# Editing a minibinder against a PqqD family protein

The target is a bacterial PqqD family protein.

Target sequence: MEVNLNPTEARVNIPGDVLFHELDGEAVLLNLQTGKYFGLDPMGTRIWQYLVEYGSPGTVYNKLLEEYDVDAERLRADLLALVDQLEAHGLIRLDPSLDNHESKA

Starting binder: MEEISEEELRRYADELLREIVEVLRRLREELPPDDKEEYKRILREEARKILERKEGGIRRALGPYYEPLVRAVEVLIERSQ

Predicted starting complex, target first:
Amino acid sequence: MEVNLNPTEARVNIPGDVLFHELDGEAVLLNLQTGKYFGLDPMGTRIWQYLVEYGSPGTVYNKLLEEYDVDAERLRADLLALVDQLEAHGLIRLDPSLDNHESKA
Amino acid sequence: MEEISEEELRRYADELLREIVEVLRRLREELPPDDKEEYKRILREEARKILERKEGGIRRALGPYYEPLVRAVEVLIERSQ
Repeated sequence: MEVNLNPTEARVNIPGDVLFHELDGEAVLLNLQTGKYFGLDPMGTRIWQYLVEYGSPGTVYNKLLEEYDVDAERLRADLLALVDQLEAHGLIRLDPSLDNHESKA
Repeated sequence: MEEISEEELRRYADELLREIVEVLRRLREELPPDDKEEYKRILREEARKILERKEGGIRRALGPYYEPLVRAVEVLIERSQ
């Protein structure tokens, strides 16, 4: 959090073409425009739902710490890894919220 | 597809996925999984019936989105426990 350009300080934007469907606590994401898809286990599904609701990985991290009795360092690593994978699959975009006066889509 | 806007096509794909998921959820409630592989086989068969309705009309309507949608369904079935 104290490092600038940290993904946990970014704003998450979900492309409008991303579909989300849940079965038995797990889910799939599908971006219709790119054809990319990604499977989510139960924790990943919860992370996705919180990312949609709060738009901030940092806020999502704090929510998960309150909800689960888990190791904080492990949770942060897992959250950031998932955010990286989601961005790599075109399922989210990260916008810097503070660090650049030329914020562009 | 050429006559359907991208927005309408997205809505069609979303509604189709929702229909498939609802069928799969109902099957889980009606057929508790005693054998995980048999359960998955049944789910795949039912999803296939939906996807193959109208002798491939769904494939033609979805065009390039058909294969990603089929893969998304497969992911959901494989993860189903």

Every structure and binding change here comes from a computational model, and none has been measured.

## Trial 1

With Arg18 to Ala, Ala72 to Gly and Gln81 to Asn installed, the binder is predicted to be an inferior one. Positions 18 and 81 have little or no target contact either way. Ala72, in the binder's fourth helix, rests on the target's Val28 and Leu30, whereas glycine only grazes Val28. The missing methyl is a plausible culprit, though it isn't tested alone. The starting design stays.

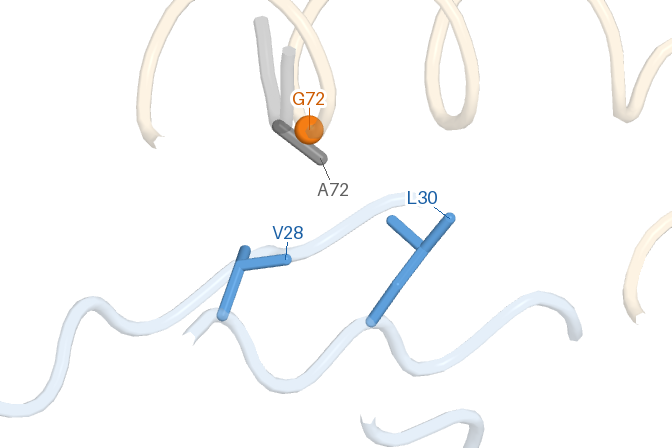
Ala72 to Gly beside Val28 and Leu30, with the old side chain in gray, the new one in orange and target residues in blue. These views use one predicted model apiece and draw its polar contacts as dashes; the text goes by what most predictions agree on, which may be fewer bonds.

## Trial 2

For the variant with Ala61 to Val and Ser80 to Gln, we'd expect stronger binding than the starting design's. Position 61, in the third helix, makes no lasting target contact. In the binder's tail, Ser80 hardly reaches the target's Leu23 and Asp24, but the longer glutamine lies against Leu23 and hydrogen-bonds to its backbone. That may explain the gain, although valine could contribute indirectly. Both edits are kept.

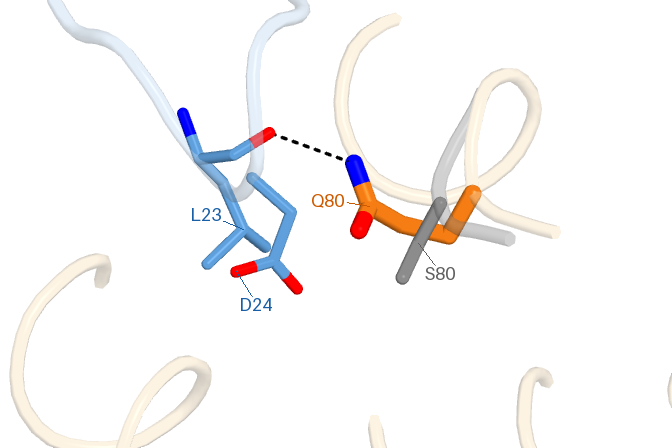
Ser80 to Gln, near the target's Leu23 and Asp24.

## Trial 3

For this binder, combining Ala13 to Ser, Arg28 to Asn and Pro68 to Tyr is predicted to hinder binding severely. No reliable pose emerges, so only the old contacts can guide us. Ala13 touches the target's Leu32, Arg28 forms a salt bridge with its Asp24, and Pro68 sits on its Gly35. Asparagine lacks the charge for that bridge and tyrosine may be too bulky, but the effects can't be separated.

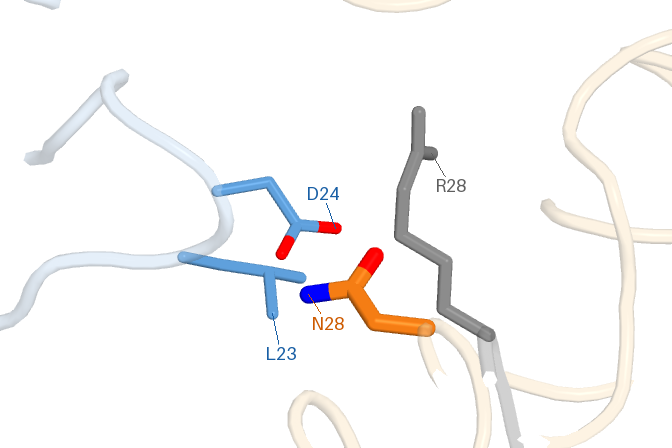
Arg28 to Asn, overlaid on the earlier design's pose, with the target's Leu23 and Asp24.

## Trial 4

The model suggests that Leu24 to Lys, Arg71 to His and Ala72 to Gly leave affinity far lower than before. It cannot place the variant with confidence. The original residues cover the target's Leu23, Tyr37 and the Val28–Leu30 pair, respectively. Adding charge beside a leucine while stripping away a methyl probably suits this greasy surface poorly.

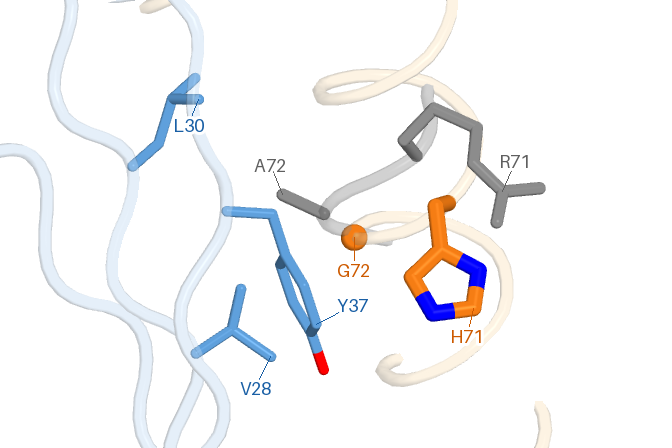
Ala72 to Gly and Arg71 to His, with the target's Val28, Leu30 and Tyr37.

## Trial 5

The Gln80 to Asn variant is predicted to be a weaker binder than the best design so far. Asparagine keeps the amide but is one carbon shorter. It loses both the hydrogen bond and the packing with the target's Leu23, and merely brushes Glu26. The binder's Leu17 and Leu76 also lose contact with Leu19 and Leu23, respectively. Reach seems to matter in this setting, and Gln80 stays.

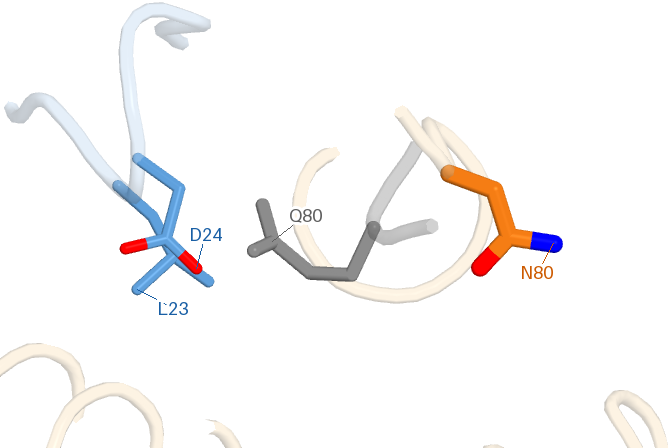
Gln80 to Asn, near the target's Leu23 and Asp24.

## Trial 6

The variant with Arg28 to Lys, Arg71 to Ala and Val75 to Phe roughly keeps its predicted affinity. Lysine preserves the salt bridge to the target's Asp24 and adds contact with Leu23. Alanine still touches Tyr37, and phenylalanine extends valine's coverage of Val28 and Tyr37 to Gly39. Other contacts come and go, including the loss of Ala72's with the target's Leu30. Gains and losses may cancel, and the edits aren't adopted.

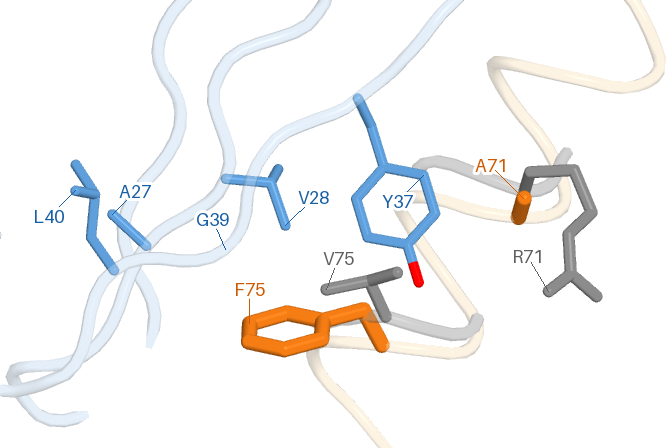
Val75 to Phe and Arg71 to Ala, with the target's Val28, Tyr37 and Gly39.

## Trial 7

With Ala13 to Val and Gln81 to Glu installed, the binder is expected to be markedly inferior. Valine, in the first helix, keeps alanine's contact with the target's Leu32 and adds Leu19. At the chain's end, glutamate loses a faint contact with the target's Glu26. These changes don't explain so large a drop, though crowding by valine or repulsion between the glutamates could contribute.

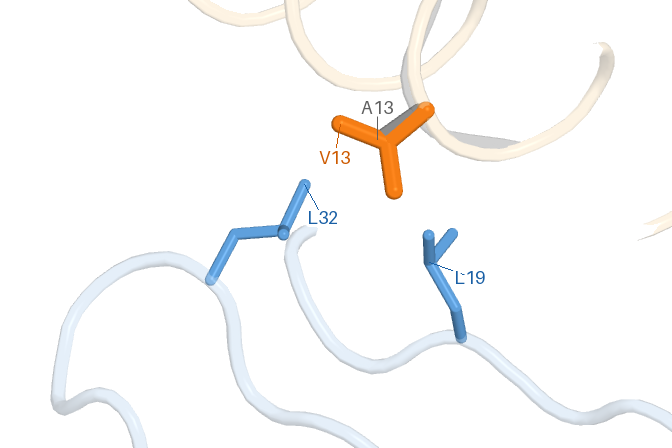
Ala13 to Val, beside the target's Leu19 and Leu32.

## Trial 8

For the variant with Arg10 to Leu and Leu17 to Glu, we'd expect much weaker binding than the best design so far offers. Its pose is uncertain. Arg10 had been lying across the target's Leu19 and Leu32 and hydrogen-bonding to the Gly16 backbone, a bond leucine's side chain can't make. Leu17 had covered the target's Leu19 and His21, where a partly buried carboxylate would likely be costly.

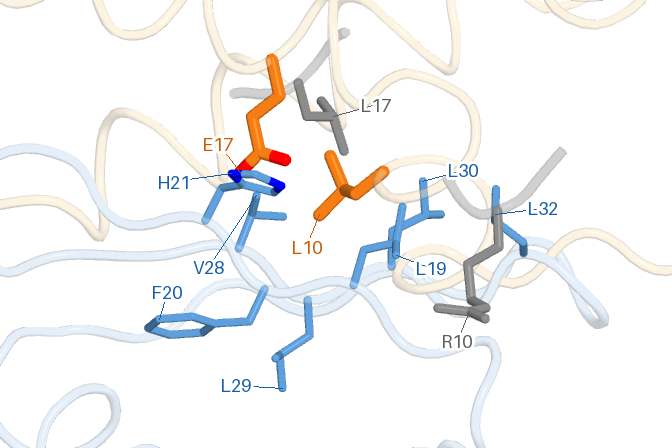
Arg10 to Leu and Leu17 to Glu, overlaid on the earlier design's pose, with target residues including Leu19, His21 and Leu32.

## Trial 9

For this binder, pairing Arg10 to Ala with Ala72 to Val greatly hinders predicted binding. Ala10 gives up the hydrogen bond to the target's Gly16 and only skims Asp17, Leu19 and Leu32. Val72 meets the same Val28 and Leu30 that alanine did. The contacts point toward the lost arginine, but the branched valine may also be a tight fit.

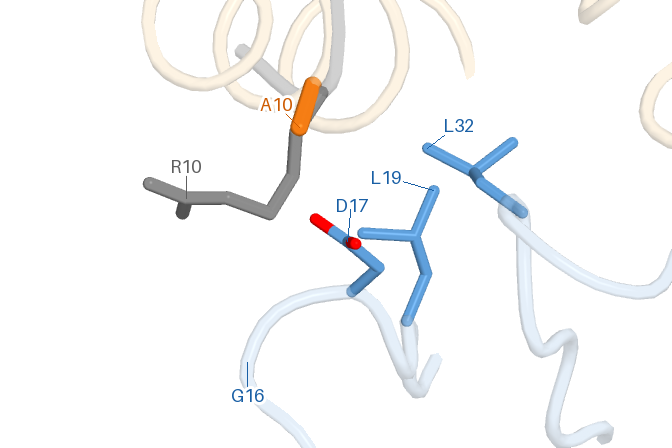
Arg10 to Ala, with the target's Gly16, Asp17, Leu19 and Leu32.

## Trial 10

The model suggests that Leu17 to Ser, Arg28 to His and Arg71 to Leu leave affinity far below where it was. There is no trustworthy pose to inspect. Serine offers little to replace leucine's cover over the target's Leu19 and His21, and a mostly neutral histidine is a poor partner for its Asp24. How Leu71 fares against the target's Tyr37 is unknown.

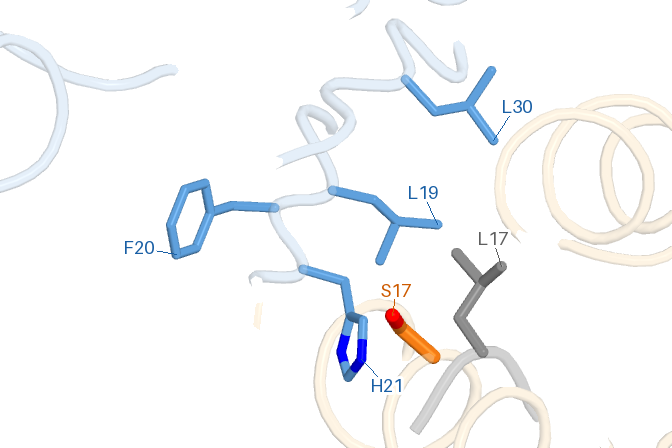
Leu17 to Ser, with the target's Leu19, Phe20, His21 and Leu30.

## Trial 11

The Asp14 to Ser variant is computed to be a much weaker binder than the best design so far. Serine, in the first helix, retains the contact with the target's Leu19 and a backbone hydrogen bond with His21. What disappears is aspartate's additional hydrogen bond to His21. Since this edit comes alone, it is good evidence that the carboxylate's pairing with the histidine matters.

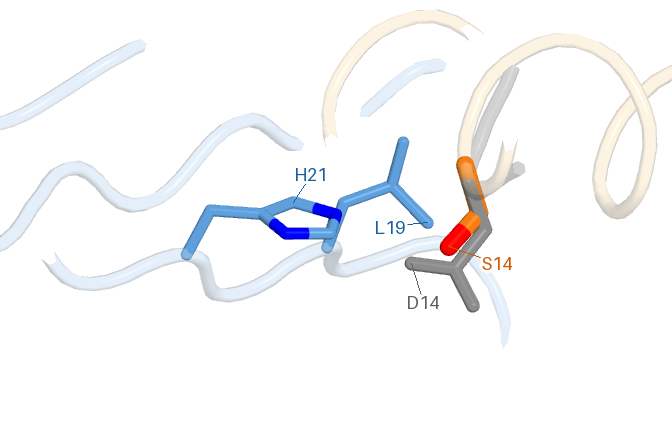
Asp14 to Ser, beside the target's Leu19 and His21.

## Trial 12

The variant with Tyr65 to His and Gln80 to Asn about holds its predicted affinity. In the fourth helix, Tyr65 leans on the target's Leu32 and Gln33. Histidine lets go of Gln33 but hydrogen-bonds to the Leu32 backbone. Asn80 again lacks glutamine's hydrogen bond, though this time it stays against the target's Leu23. Since Asn80 alone was a setback, His65 may be compensating. Neither edit is kept.

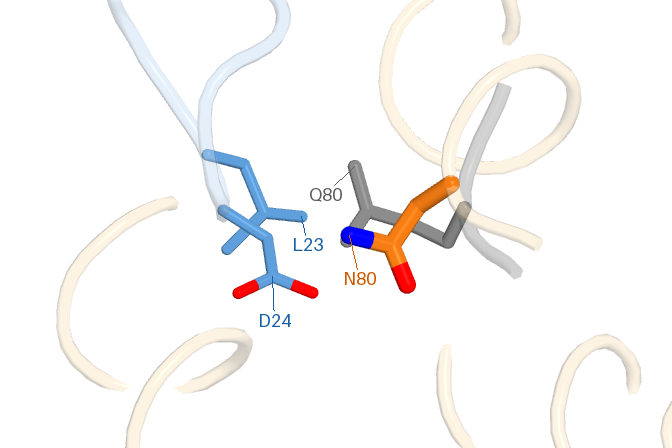
Gln80 to Asn, with the target's Leu23 and Asp24.

## Trial 13

With Val21 to Ser installed, the binder is predicted to be far inferior. Both side chains make only glancing contact with the target's His21, Glu22 and Leu23, so the contacts don't account for the result. Valine may help shield this strand from water or support the binder's own fold.

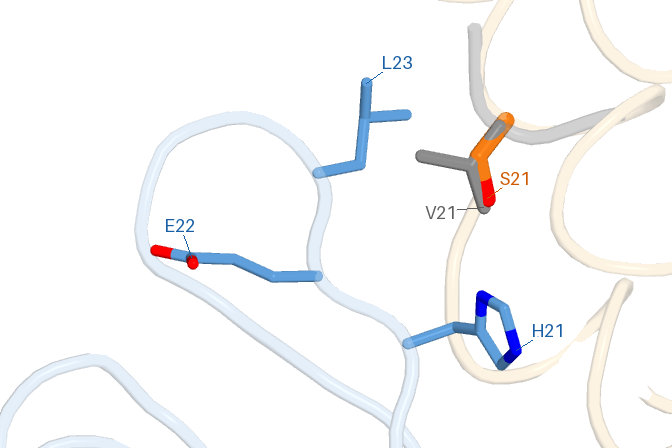
Val21 to Ser, facing the target's His21, Glu22 and Leu23.

## Trial 14

For the variant with Arg18 to His and Arg28 to Tyr, we'd expect binding to be far weaker than that of the best design so far. The model finds no convincing pose. Arg18 scarcely meets the target's His21, so suspicion falls on position 28, where tyrosine can't form a salt bridge with the target's Asp24. Asparagine and histidine there also came with large losses, though always alongside other edits.

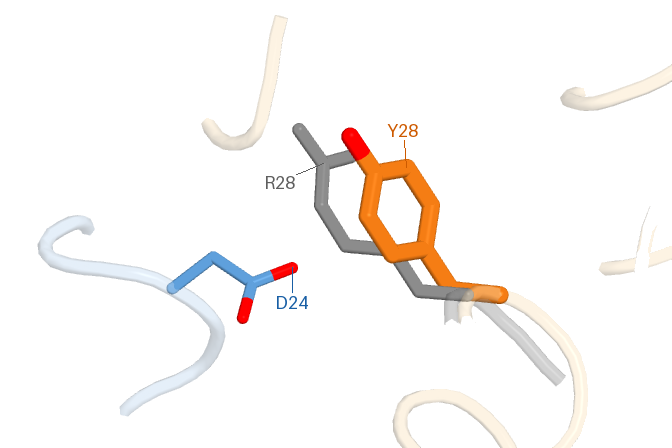
Arg28 to Tyr, overlaid on the earlier design's pose, beside the target's Asp24.

## Trial 15

For this binder, Arg28 to Lys is predicted to help binding. Lysine keeps the salt bridge to the target's Asp24, and its hydrocarbon stem also settles against Leu23. Elsewhere, the binder's Arg79 gains packing with Glu26, while its Arg25 loses a hydrogen bond to the Glu22 backbone. Keeping the charge while adding nonpolar contact seems to pay off, a benefit perhaps masked by the other edits in trial 6. Lys28 is carried forward.

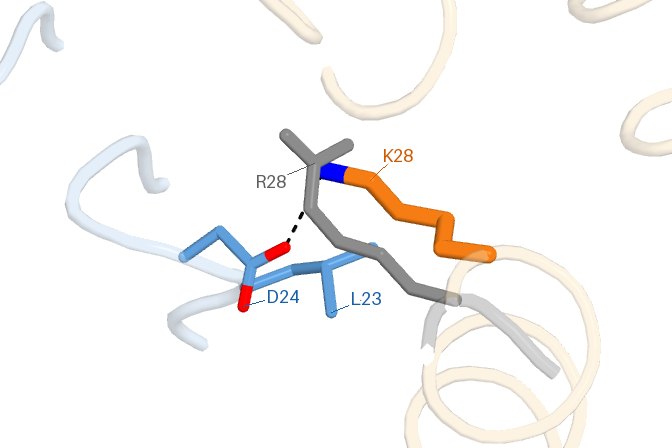
Arg28 to Lys, with the target's Leu23 and Asp24.

## Trial 16

The model suggests that Leu17 to Phe and Leu24 to Lys leave affinity much lower than before. The variant's placement is doubtful. Phenylalanine is hydrophobic but may not fit leucine's space against the target's Leu19 and His21. Lys24, also present in trial 4, again brings charge to the target's Leu23. Either could be responsible.

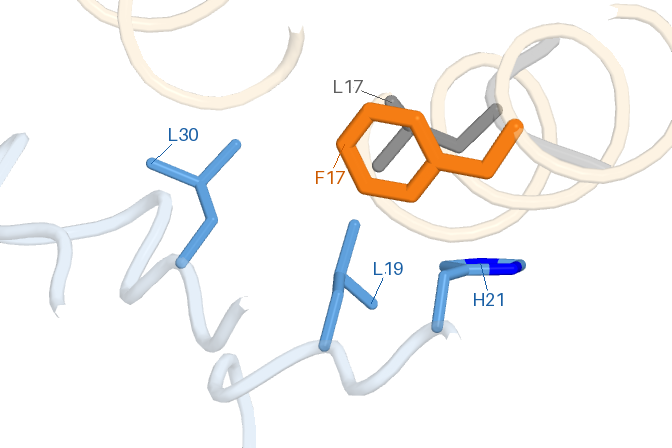
Leu17 to Phe, overlaid on the earlier design's pose, with the target's Leu19, His21 and Leu30.

## Trial 17

The variant with Arg18 to Ala, Val23 to Ala and Tyr65 to Gln is predicted to be a stronger binder than the best design so far. Position 18 still only grazes the target, and the binder's position 23 makes no stable contact with it. Gln65 stays against the target's Leu32 and trades the Gln33 contact for a hydrogen bond to the Leu32 backbone, much as histidine did. The binder's Arg25 also regains its bond to Glu22, and its Leu76 picks up Glu26. Gln65 is the most visible change, but it isn't isolated. All three edits are kept.

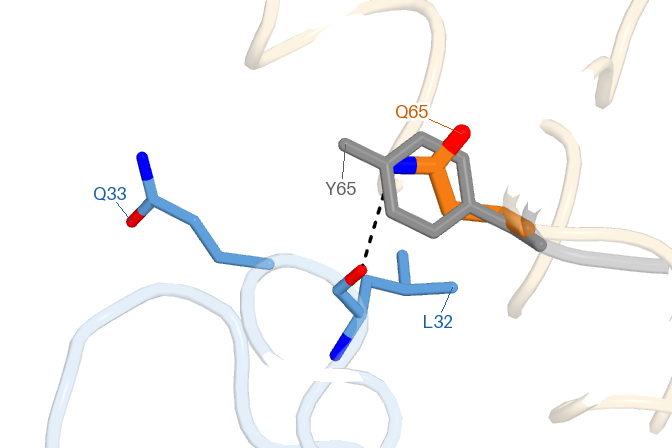
Tyr65 to Gln, beside the target's Leu32 and Gln33.

## Trial 18

The Leu69 to Ser variant loses much of its predicted affinity. Leu69, in the fourth helix, nestles against the target's Leu30, and with serine the model no longer settles on a pose. A small polar side chain probably leaves a gap in this hydrophobic contact, and may loosen the binder's own packing too.

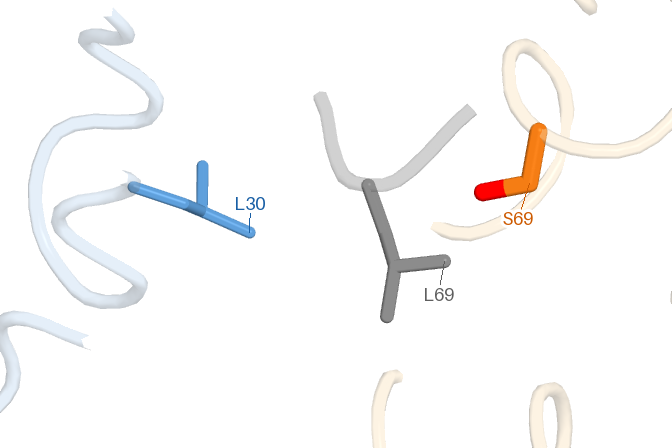
Leu69 to Ser, overlaid on the earlier design's pose, beside the target's Leu30.

## Trial 19

With Pro68 to Asp and Leu76 to Ile installed, the binder is expected to be considerably inferior. Aspartate keeps proline's contact with the target's Gly35 but brings a charge up against Leu30, which the binder's Leu69 stops touching. Leu76 spans the target's Leu23, Glu26, Ala27 and Val28, while isoleucine, branching closer to the backbone, reaches only Leu23 and Val28. Both edits plausibly erode the hydrophobic fit, and neither is kept.

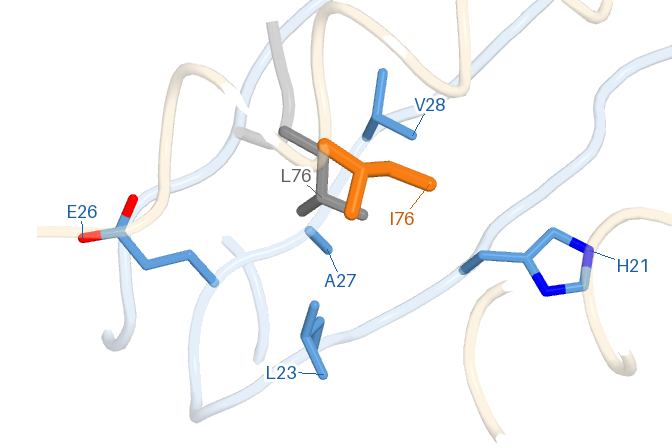
Leu76 to Ile, with target residues including Leu23, Glu26, Ala27 and Val28.

## The best design

The design from trial 17 is the overall best, with a confidently modelled interface and far stronger predicted binding than the start. It carries Arg18 to Ala, Val23 to Ala, Arg28 to Lys, Ala61 to Val, Tyr65 to Gln and Ser80 to Gln.

Final binder: MEEISEEELRRYADELLAEIVEALRRLKEELPPDDKEEYKRILREEARKILERKEGGIRRVLGPQYEPLVRAVEVLIERQQ

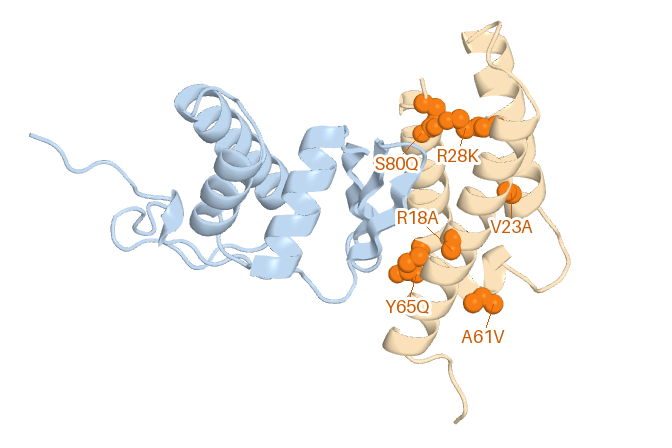
The final complex, with the target in pale blue, the binder in pale orange and side chains that differ from the start as orange spheres.

## What this target wants

The predictions favor a close hydrophobic fit over the target's strands, supplied by the binder's first and fourth helices. Binder Leu17 covers Leu19 and His21, Val21 and Leu24 meet Leu23, and Leu69, Ala72, Val75 and Leu76 cover the patch around Val28, Leu30 and Tyr37. Small Ala13 and compact Pro68 sit against Leu32 and Gly35.

Around that patch, the model favors polar side chains with the right reach: binder Asp14 for His21, Lys28 for Asp24, and Arg10, Gln65 and Gln80 for the backbone at Gly16, Leu32 and Leu23, respectively. Binder Arg79 pairs with Glu26, though it was never varied.

The predictions argue against serine at binder positions 14, 21 and 69, and against shortening Gln80 on its own. Less certainly, because the edits came in groups, they disfavor charge at 17, 24 or 68, a neutral residue at 28, losing Arg10, and changing the size or shape of Ala13, Leu17, Ala72 or Leu76.